Side-chain swaps in a minibinder against a UPAR/Ly6 domain-containing protein

The target is a UPAR/Ly6 domain-containing protein from Testudines.

Target sequence: MKVFFVGLATLLCFAGAEALRCNVCKRKFLLFGCVQGAGEMTCGWRERCVNIKASLGKLPLYYRLNCTSVQNCGKVRASDESHLIYDYTCCNTDFCN

Starting binder sequence: QEQEEKAIKMLIEFHKEMAETAIDMLKQIAEKNGEGEEKLEKFLKYVKKKEKILLEQLEEEHQ

Computed backbone of the complex, before any changes:
């Protein structure tokens, strides 16, 4: 009985210990690093680290780093209210973004 | 004309994004007793170069 509970508890700890950790940044520039909102975050279920390239037309402006739902990975999204275009690139190891 | 209106809106949006970034850098400089002024100066020069690239792209699209 006790060995079974310890084994089960260990498995649950490993499942929780494998939660993905990602860099967070509201605005990151290649030459200046993260200038706004620097931090880190533990992603939730079915989330991945993301590097979101924000462009104005064909002109790259900056990147955003975060966790995002896996369904957003590989998508290019345009806003109805702005001319910014967001290109989502995901990865799945700690701090890969 | 639709293309001219789009170009003006893109220029406005470019300056809005860059201004917000620069204002945040100014706040950080104030919090650190002036540390970071050189970084802001380099950033503003970078913004001027990016603005030139944007204007060139918009001129090419207008033709």
């Amino acid at each position: 009985m006790k060995v079974f509970f310890v084994g089960l508890a260990t498995l649950l700890c490993f499942a929780g210990a494998e939660a993905l950790r990602c860099n967070v940044c509201k605005r990151k520039f290649l030459l200046f690093g993260c200038v706004q909102g620097a931090g880190e975050m533990t992603c939730g279920w079915r989330e991945r680290c993301v590097n979101i390239k924000a462009s104005l037309g064909k002109l790259p402006l900056y990147y955003r780093l975060n966790c995002t739902s896996v369904q957003n990975c590989g998508k290019v999204r345009a806003s109805d209210e702005s001319h910014l275009i967001y290109d989502y690139t995901c990865c799945n190891t700690d701090f890969c973004n | 004309q639709e293309q001219e209106e789009k170009a003006i809106k893109m220029l406005i949006e470019f300056h809005k994004e860059m201004a917000e970034t620069a204002i945040d850098m100014l706040k950080q400089i104030a919090e650190k007793n002036g540390e970071g002024e050189e970084k802001l100066e380099k950033f503003l020069k970078y913004v001027k170069k990016k603005e030139k690239i944007l204007l060139e792209q918009l001129e090419e699209e207008h033709q």

Every structure and outcome here comes from computing and comparing predicted interfaces, and none has been measured.

What happens when the binder takes the swaps Glu13Tyr/Glu17Met/Asp24Leu? Predicted binding is greatly reduced, and the starting design remains the incumbent. Originally, Glu13 hydrogen-bonds to the target's Ser82 and His83, Glu17 forms a salt bridge with its Arg27 and a hydrogen bond with its Tyr62, and Asp24 rests against its Gln36. The candidate cannot be placed reliably, perhaps because its first helix has given up these polar pairings.

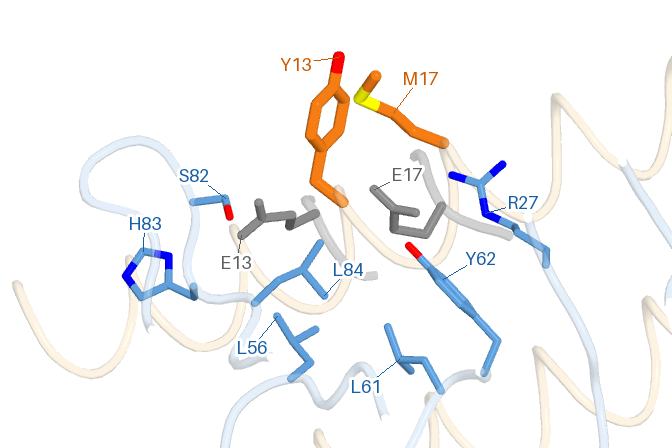
Glu13Tyr/Glu17Met is overlaid on the earlier pose near target Arg27, Tyr62, Ser82 and His83, with old side chains gray, new ones orange and target residues blue. In every panel, a dashed line is a polar contact in that particular model; the description keeps to bonds found in a majority of the models.

How does Lys9Gly/Asp24Tyr/Lys39Tyr fare? It comes out far behind in the prediction. In the incumbent, Lys9 meets target His83, Asp24 meets target Gln36, and Lys39, on the second helix, hydrogen-bonds to the backbone of target Phe32. Glycine may loosen the helix, and tyrosine may not reproduce lysine's flexible reach, but there is no dependable new structure to check.

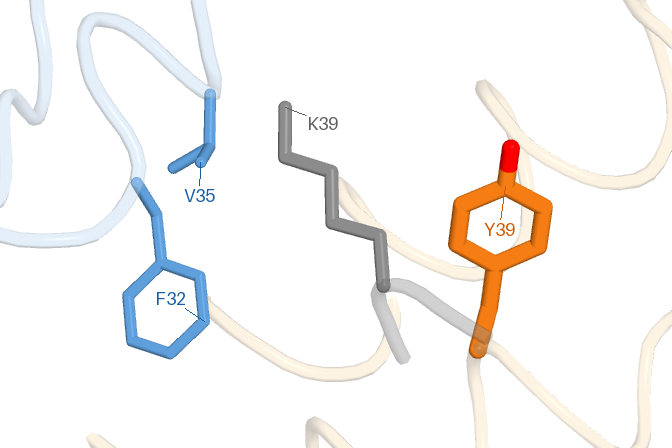
Lys39Tyr is overlaid on the earlier pose beside target Phe32 and Val35.

What about Lys6Gln/Lys39Thr? The calculation strongly disfavors it and finds no settled arrangement. The binder's Lys6 normally lies against target His83. Threonine is probably too short to make Lys39's bond to the target backbone, though either swap could be responsible.

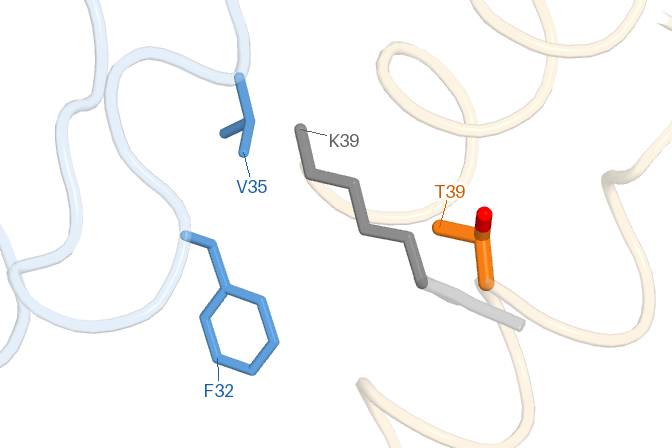
Lys39Thr is overlaid on the earlier pose beside target Phe32 and Val35.

Where does Lys42Phe/Glu51Arg/His62Asn land? Far behind in the prediction, with its placement uncertain. Of these three positions on the second helix, only Lys42 has a steady partner, target Phe32. That casts suspicion on the rigid new ring, although the charge reversal at binder position 51 could also matter.

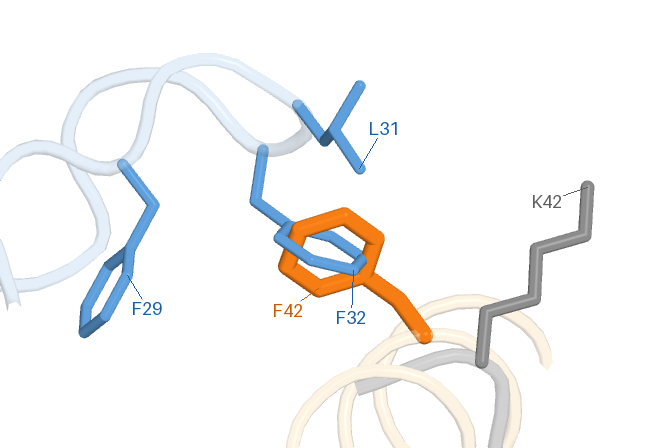
Lys42Phe is overlaid on the earlier pose near target Phe29, Leu31 and Phe32.

What does Lys9Ser/Glu13Asp/Lys50Ala do? Predicted binding is greatly improved, and this candidate becomes the incumbent. Asp13 keeps the hydrogen bonds to target His83 and its backbone while dropping the one to target Ser82. Ser9 only grazes that histidine, and Ala50 gives up a bond to the backbone of target Pro60 and most of the contact with target Leu59. Elsewhere, binder Glu17 reaches target Leu84, and binder Gln57 meets the target's Gly57 and bonds to its Lys58 backbone. Shorter side chains may let the helices settle more snugly, but no single swap can claim the gain.

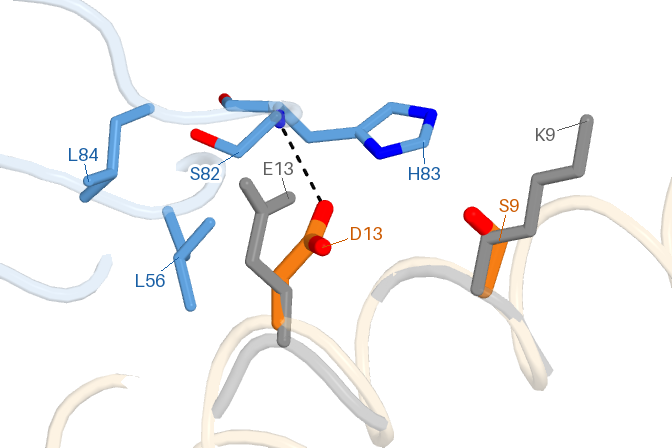
Glu13Asp and Lys9Ser are shown with target Leu56, Ser82, His83 and Leu84.

How does Thr21Ile/Tyr46Phe/His62Asn compare? It comes out ahead in the prediction, and all three swaps are kept. Where Thr21 touched only the target's Phe29, Ile21 also reaches its Arg27 and Tyr62. Phe46 stays against target Phe29 and Phe32 and trades target Leu31 for Leu61. Both swaps remove a hydroxyl, which plausibly suits this largely nonpolar patch, while Asn62 has no steady partner. Elsewhere, some first-helix contacts lapse, but binder Met25 gains target Val35 and binder Lys39 bonds to the backbone of target Cys34.

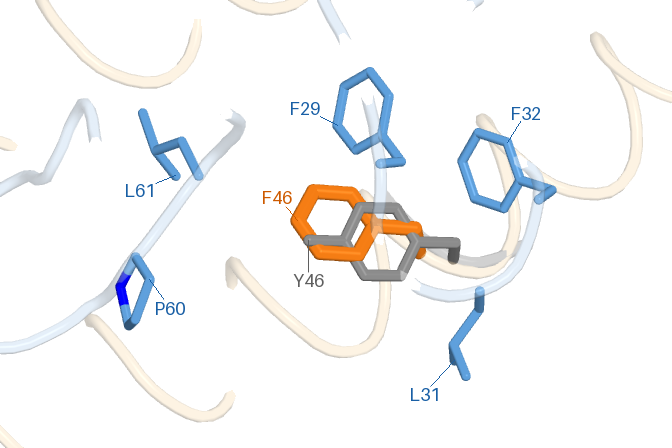
Tyr46Phe is shown among target Phe29, Leu31, Phe32, Pro60 and Leu61.

What follows from Asp13Leu/Lys42Leu/Phe46Val? Predicted binding is sharply reduced, and no trustworthy complex emerges. Leucine cannot make Asp13's hydrogen bonds to target His83, and valine offers less surface than Phe46 to the target's Phe29, Phe32 and Leu61. Either loss might explain the drop, as might disturbing Lys42's contact with target Phe32.

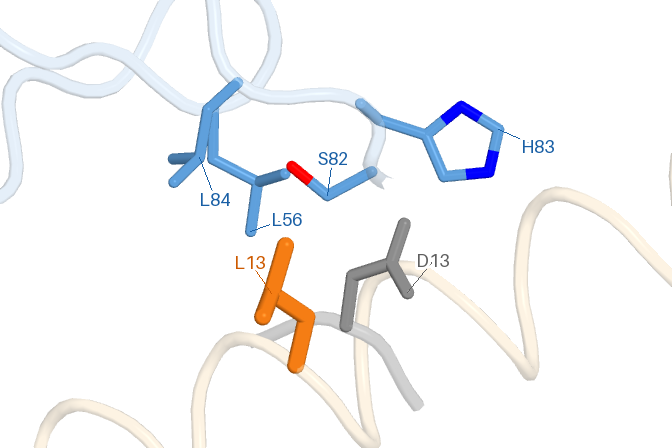
Asp13Leu is shown with target Leu56, Ser82, His83 and Leu84.

And Ile21Tyr/Lys42Phe? This pair is strongly disfavored by the calculation, which leaves its position unresolved. Tyrosine may be too bulky for Ile21's place among target Arg27, Phe29 and Tyr62. Lys42Phe, beside target Phe32, again accompanies a large loss, but again it does not come alone.

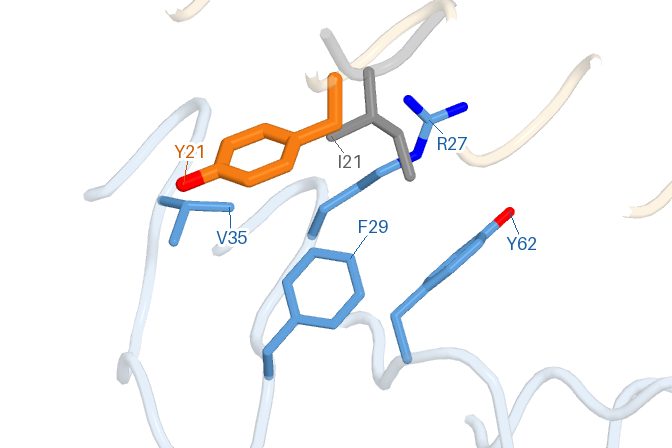
Ile21Tyr is shown among target Arg27, Phe29, Val35 and Tyr62.

What is the effect of Met10Val/Phe14Leu/Gln57Arg? The candidate falls far behind in the prediction. In the incumbent, Met10 and Phe14 both cover the target's Leu56 and extend to its His83 and Leu61 respectively, while Gln57 lies against its Lys58. Smaller side chains may leave gaps over this surface, although the new contacts are too uncertain to read.

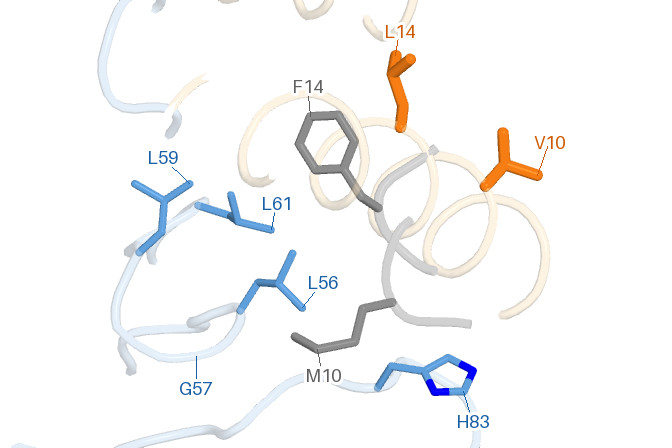
Phe14Leu and Met10Val are shown with target Leu56, Leu59, Leu61 and His83.

Which way does Lys6Arg/Asp24Asn/Leu54Phe go? Predicted binding is greatly reduced, with no reliable fit to the target. Beforehand, Asp24 hydrogen-bonds to target Gln36, Lys6 only brushes target His83, and Leu54 skims target Leu56 and Leu59. These modest contacts do not explain so large a fall.

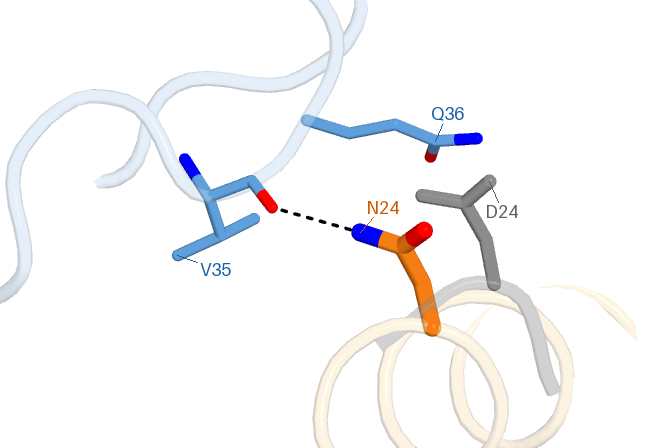
Asp24Asn is shown beside target Val35 and Gln36.

How about Met18Ser/Glu20Arg/Gln28Ala? The calculation disfavors it. Ser18 loses methionine's contact with target Leu61, and Ala28 cannot keep glutamine's bond to the backbone of target Val35. Arg20 replaces a salt bridge to target Arg27 with a like charge. Binder Glu17 also loses its bonds to target Arg27 and Tyr62, and a new bridge from binder Asp24 to that arginine apparently does not compensate.

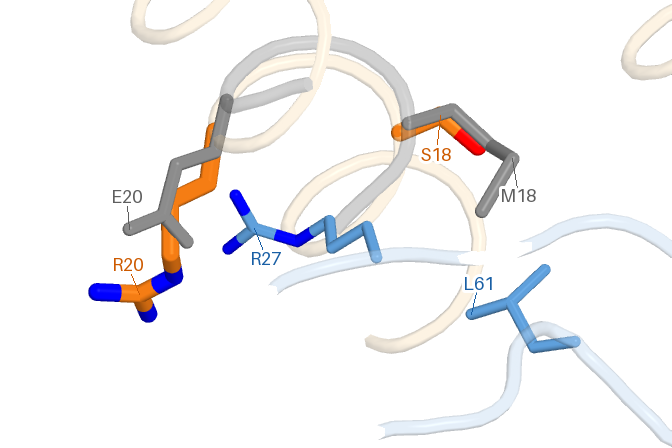
Glu20Arg and Met18Ser are shown with target Arg27 and Leu61.

What comes of Asp13Leu/Phe14Ser/Glu20Asp? It comes out far behind in the prediction and cannot be positioned with confidence. The swaps remove the acid that bonds to target His83 and the ring that covers target Leu56 and Leu61, and they shorten an acid paired with target Arg27. The first two alter the chemistry most and seem the likelier causes.

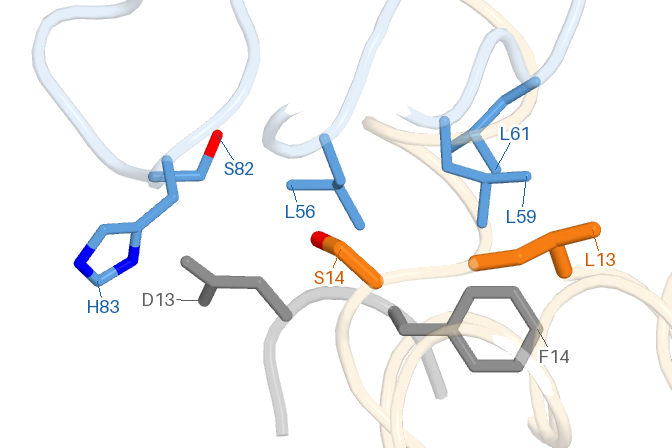
Asp13Leu/Phe14Ser is overlaid on the earlier pose near target Leu56, Leu61, Ser82 and His83.

Where does Lys32Gly/Gly36Met stand? It is favored by the calculation and takes over as the incumbent. Neither original residue has a steady target contact, but Met36, early in the second helix, now reaches target Val35, plausibly burying more nonpolar surface. Gly32, in the binder's loop, still has no steady partner but might ease the turn, so the credit cannot be divided.

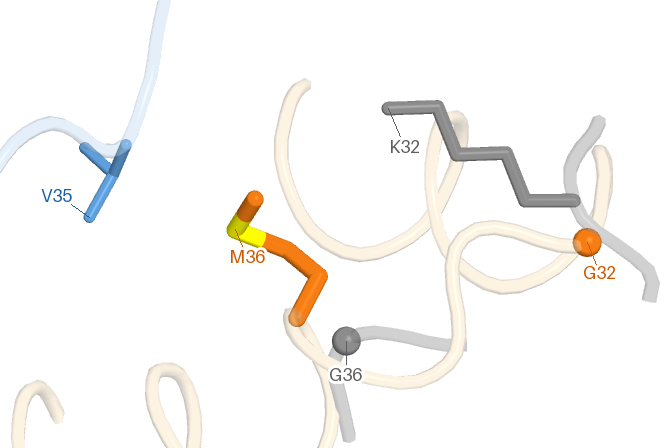
Gly36Met and Lys32Gly are shown with target Val35.

What does Lys39Arg/Phe43Ile bring? Predicted binding is reduced. Arg39 bonds to the backbone of target Phe32 as well as Cys34 and stays against target Val35, but loses lysine's packing against that phenylalanine. Ile43 meets target Phe29 and Phe32 just as Phe43 does, and contacts are even gained elsewhere. The contacts give no clear explanation, though an aromatic ring may suit those two target rings better.

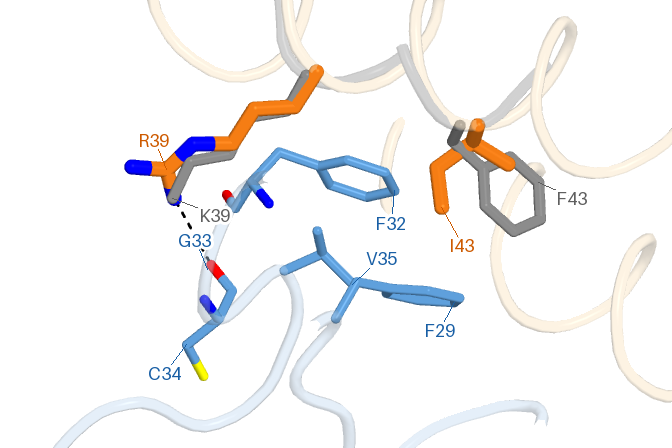
Lys39Arg/Phe43Ile is shown with target Phe29, Phe32, Cys34 and Val35.

How does the binder respond to Glu20Asp/Asp24Asn/Leu40Tyr? Predicted binding is essentially unchanged, so the incumbent stays. The shorter Asp20 loses the salt bridge to target Arg27, Asn24 remains against target Gln36, and binder position 40 has no steady contact before or after. The bridge therefore looks dispensable, perhaps because binder Glu17 still pairs with the same arginine.

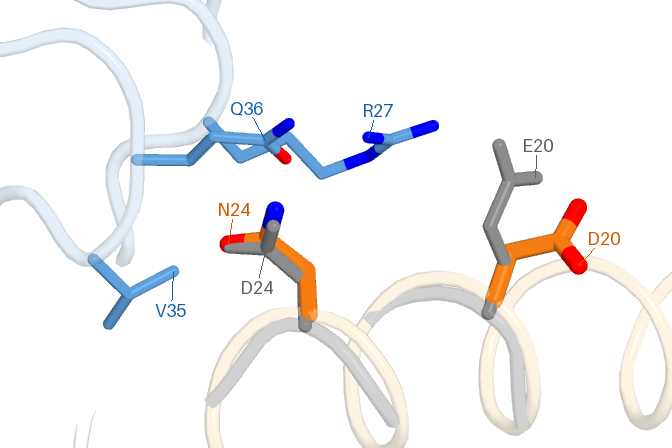
Asp24Asn and Glu20Asp are shown with target Arg27, Val35 and Gln36.

And with Glu20Asp/Glu41Lys/Lys42Met? The candidate comes out about level in the prediction and is not kept. Asp20 again drops the bridge, Lys41 finds no steady partner, and Met42 touches target Leu31 as well as Phe32. Flexible, unbranched methionine seems a fair substitute for lysine's hydrocarbon stem.

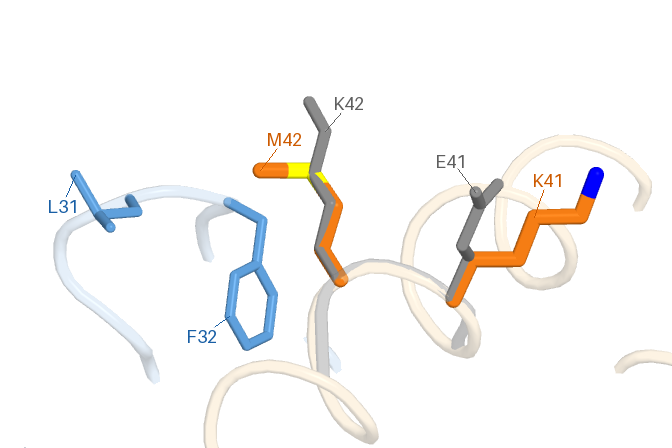
Lys42Met and Glu41Lys are shown with target Leu31 and Phe32.

What happens with Lys42Met/Ile53Lys? Predicted binding is about the same, and the incumbent holds. Met42 again adds target Leu31, and Lys53 keeps isoleucine's contact with target Leu59, presumably through its stem, while binder Ala50 slips away from that leucine. The changes may be minor, or they may cancel.

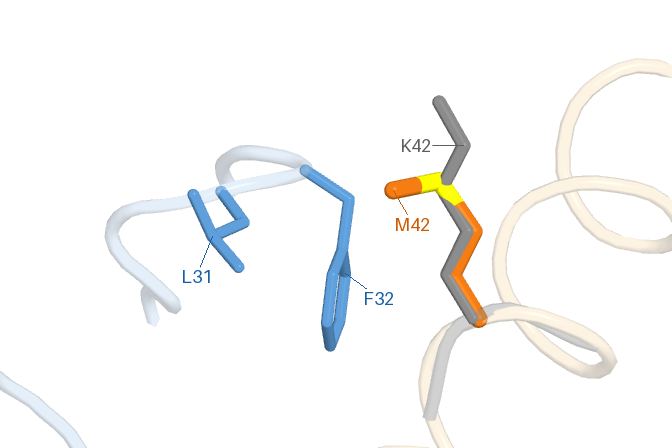
Lys42Met is shown beside target Leu31 and Phe32.

How does Ser9Lys/Asp13Glu/Phe46Tyr turn out? It is strongly disfavored by the calculation. With these starting residues restored, binder positions 9 and 13 both lose their hydrogen bonds to target His83. Tyr46 bonds to the backbone of target Pro60 and Leu61, but no longer nestles against target Phe32 or Leu61. The new bonds apparently cannot repay what is lost at the two sites.

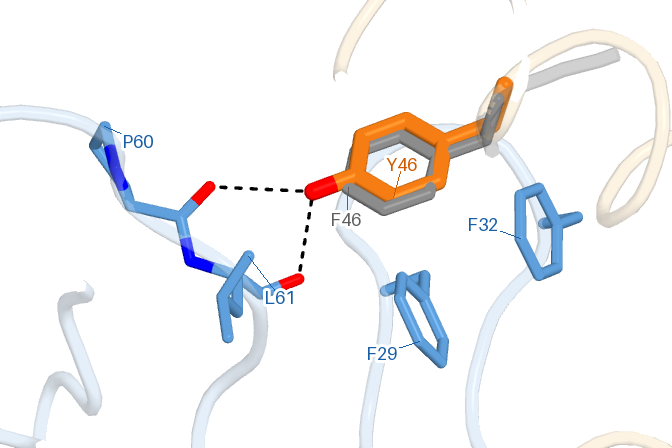
Phe46Tyr is shown among target Phe29, Phe32, Pro60 and Leu61.

The best design overall carries Lys9Ser/Glu13Asp/Lys50Ala, Thr21Ile/Tyr46Phe/His62Asn and Lys32Gly/Gly36Met. It comes out far ahead of the start in the prediction, with a confidently modelled interface.

Final binder sequence: QEQEEKAISMLIDFHKEMAEIAIDMLKQIAEGNGEMEEKLEKFLKFVKKAEKILLEQLEEENQ

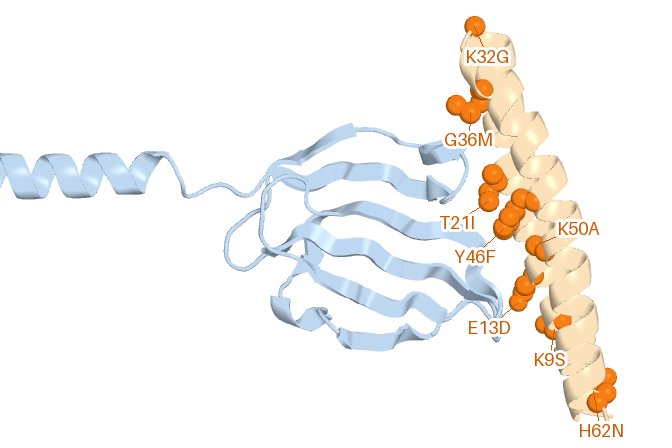
The final complex is shown with the target pale blue, the binder pale orange and the side chains that differ from the start as orange spheres.

What, then, does this target want from a binder? Since the swaps came in groups, lessons about single positions are inferences. On the binder's first helix, the predictions favor short polar side chains, Ser9 and Asp13, bonding to target His83, and an acid, Glu17, pairing with target Arg27 and Tyr62. They also favor substantial nonpolar side chains: Met10, Phe14 and Met18 over the target's Leu56 and Leu61, and Ile21 against its Phe29 and Tyr62.

On the second helix, the predictions favor Phe43 and Phe46 against the target's Phe29 and Phe32, Met36 against its Val35, Lys39 reaching its backbone, and a small Ala50 beside its Leu59. Binder positions 20, 24, 42 and 53 appear more forgiving, accepting aspartate, asparagine, methionine and lysine respectively. The binder changes to avoid, as far as the predictions go, are removing the acids at 13 and 17, shrinking the nonpolar contact residues, putting a positive charge opposite target Arg27, replacing Lys39, and placing aromatic rings at 21 or 42.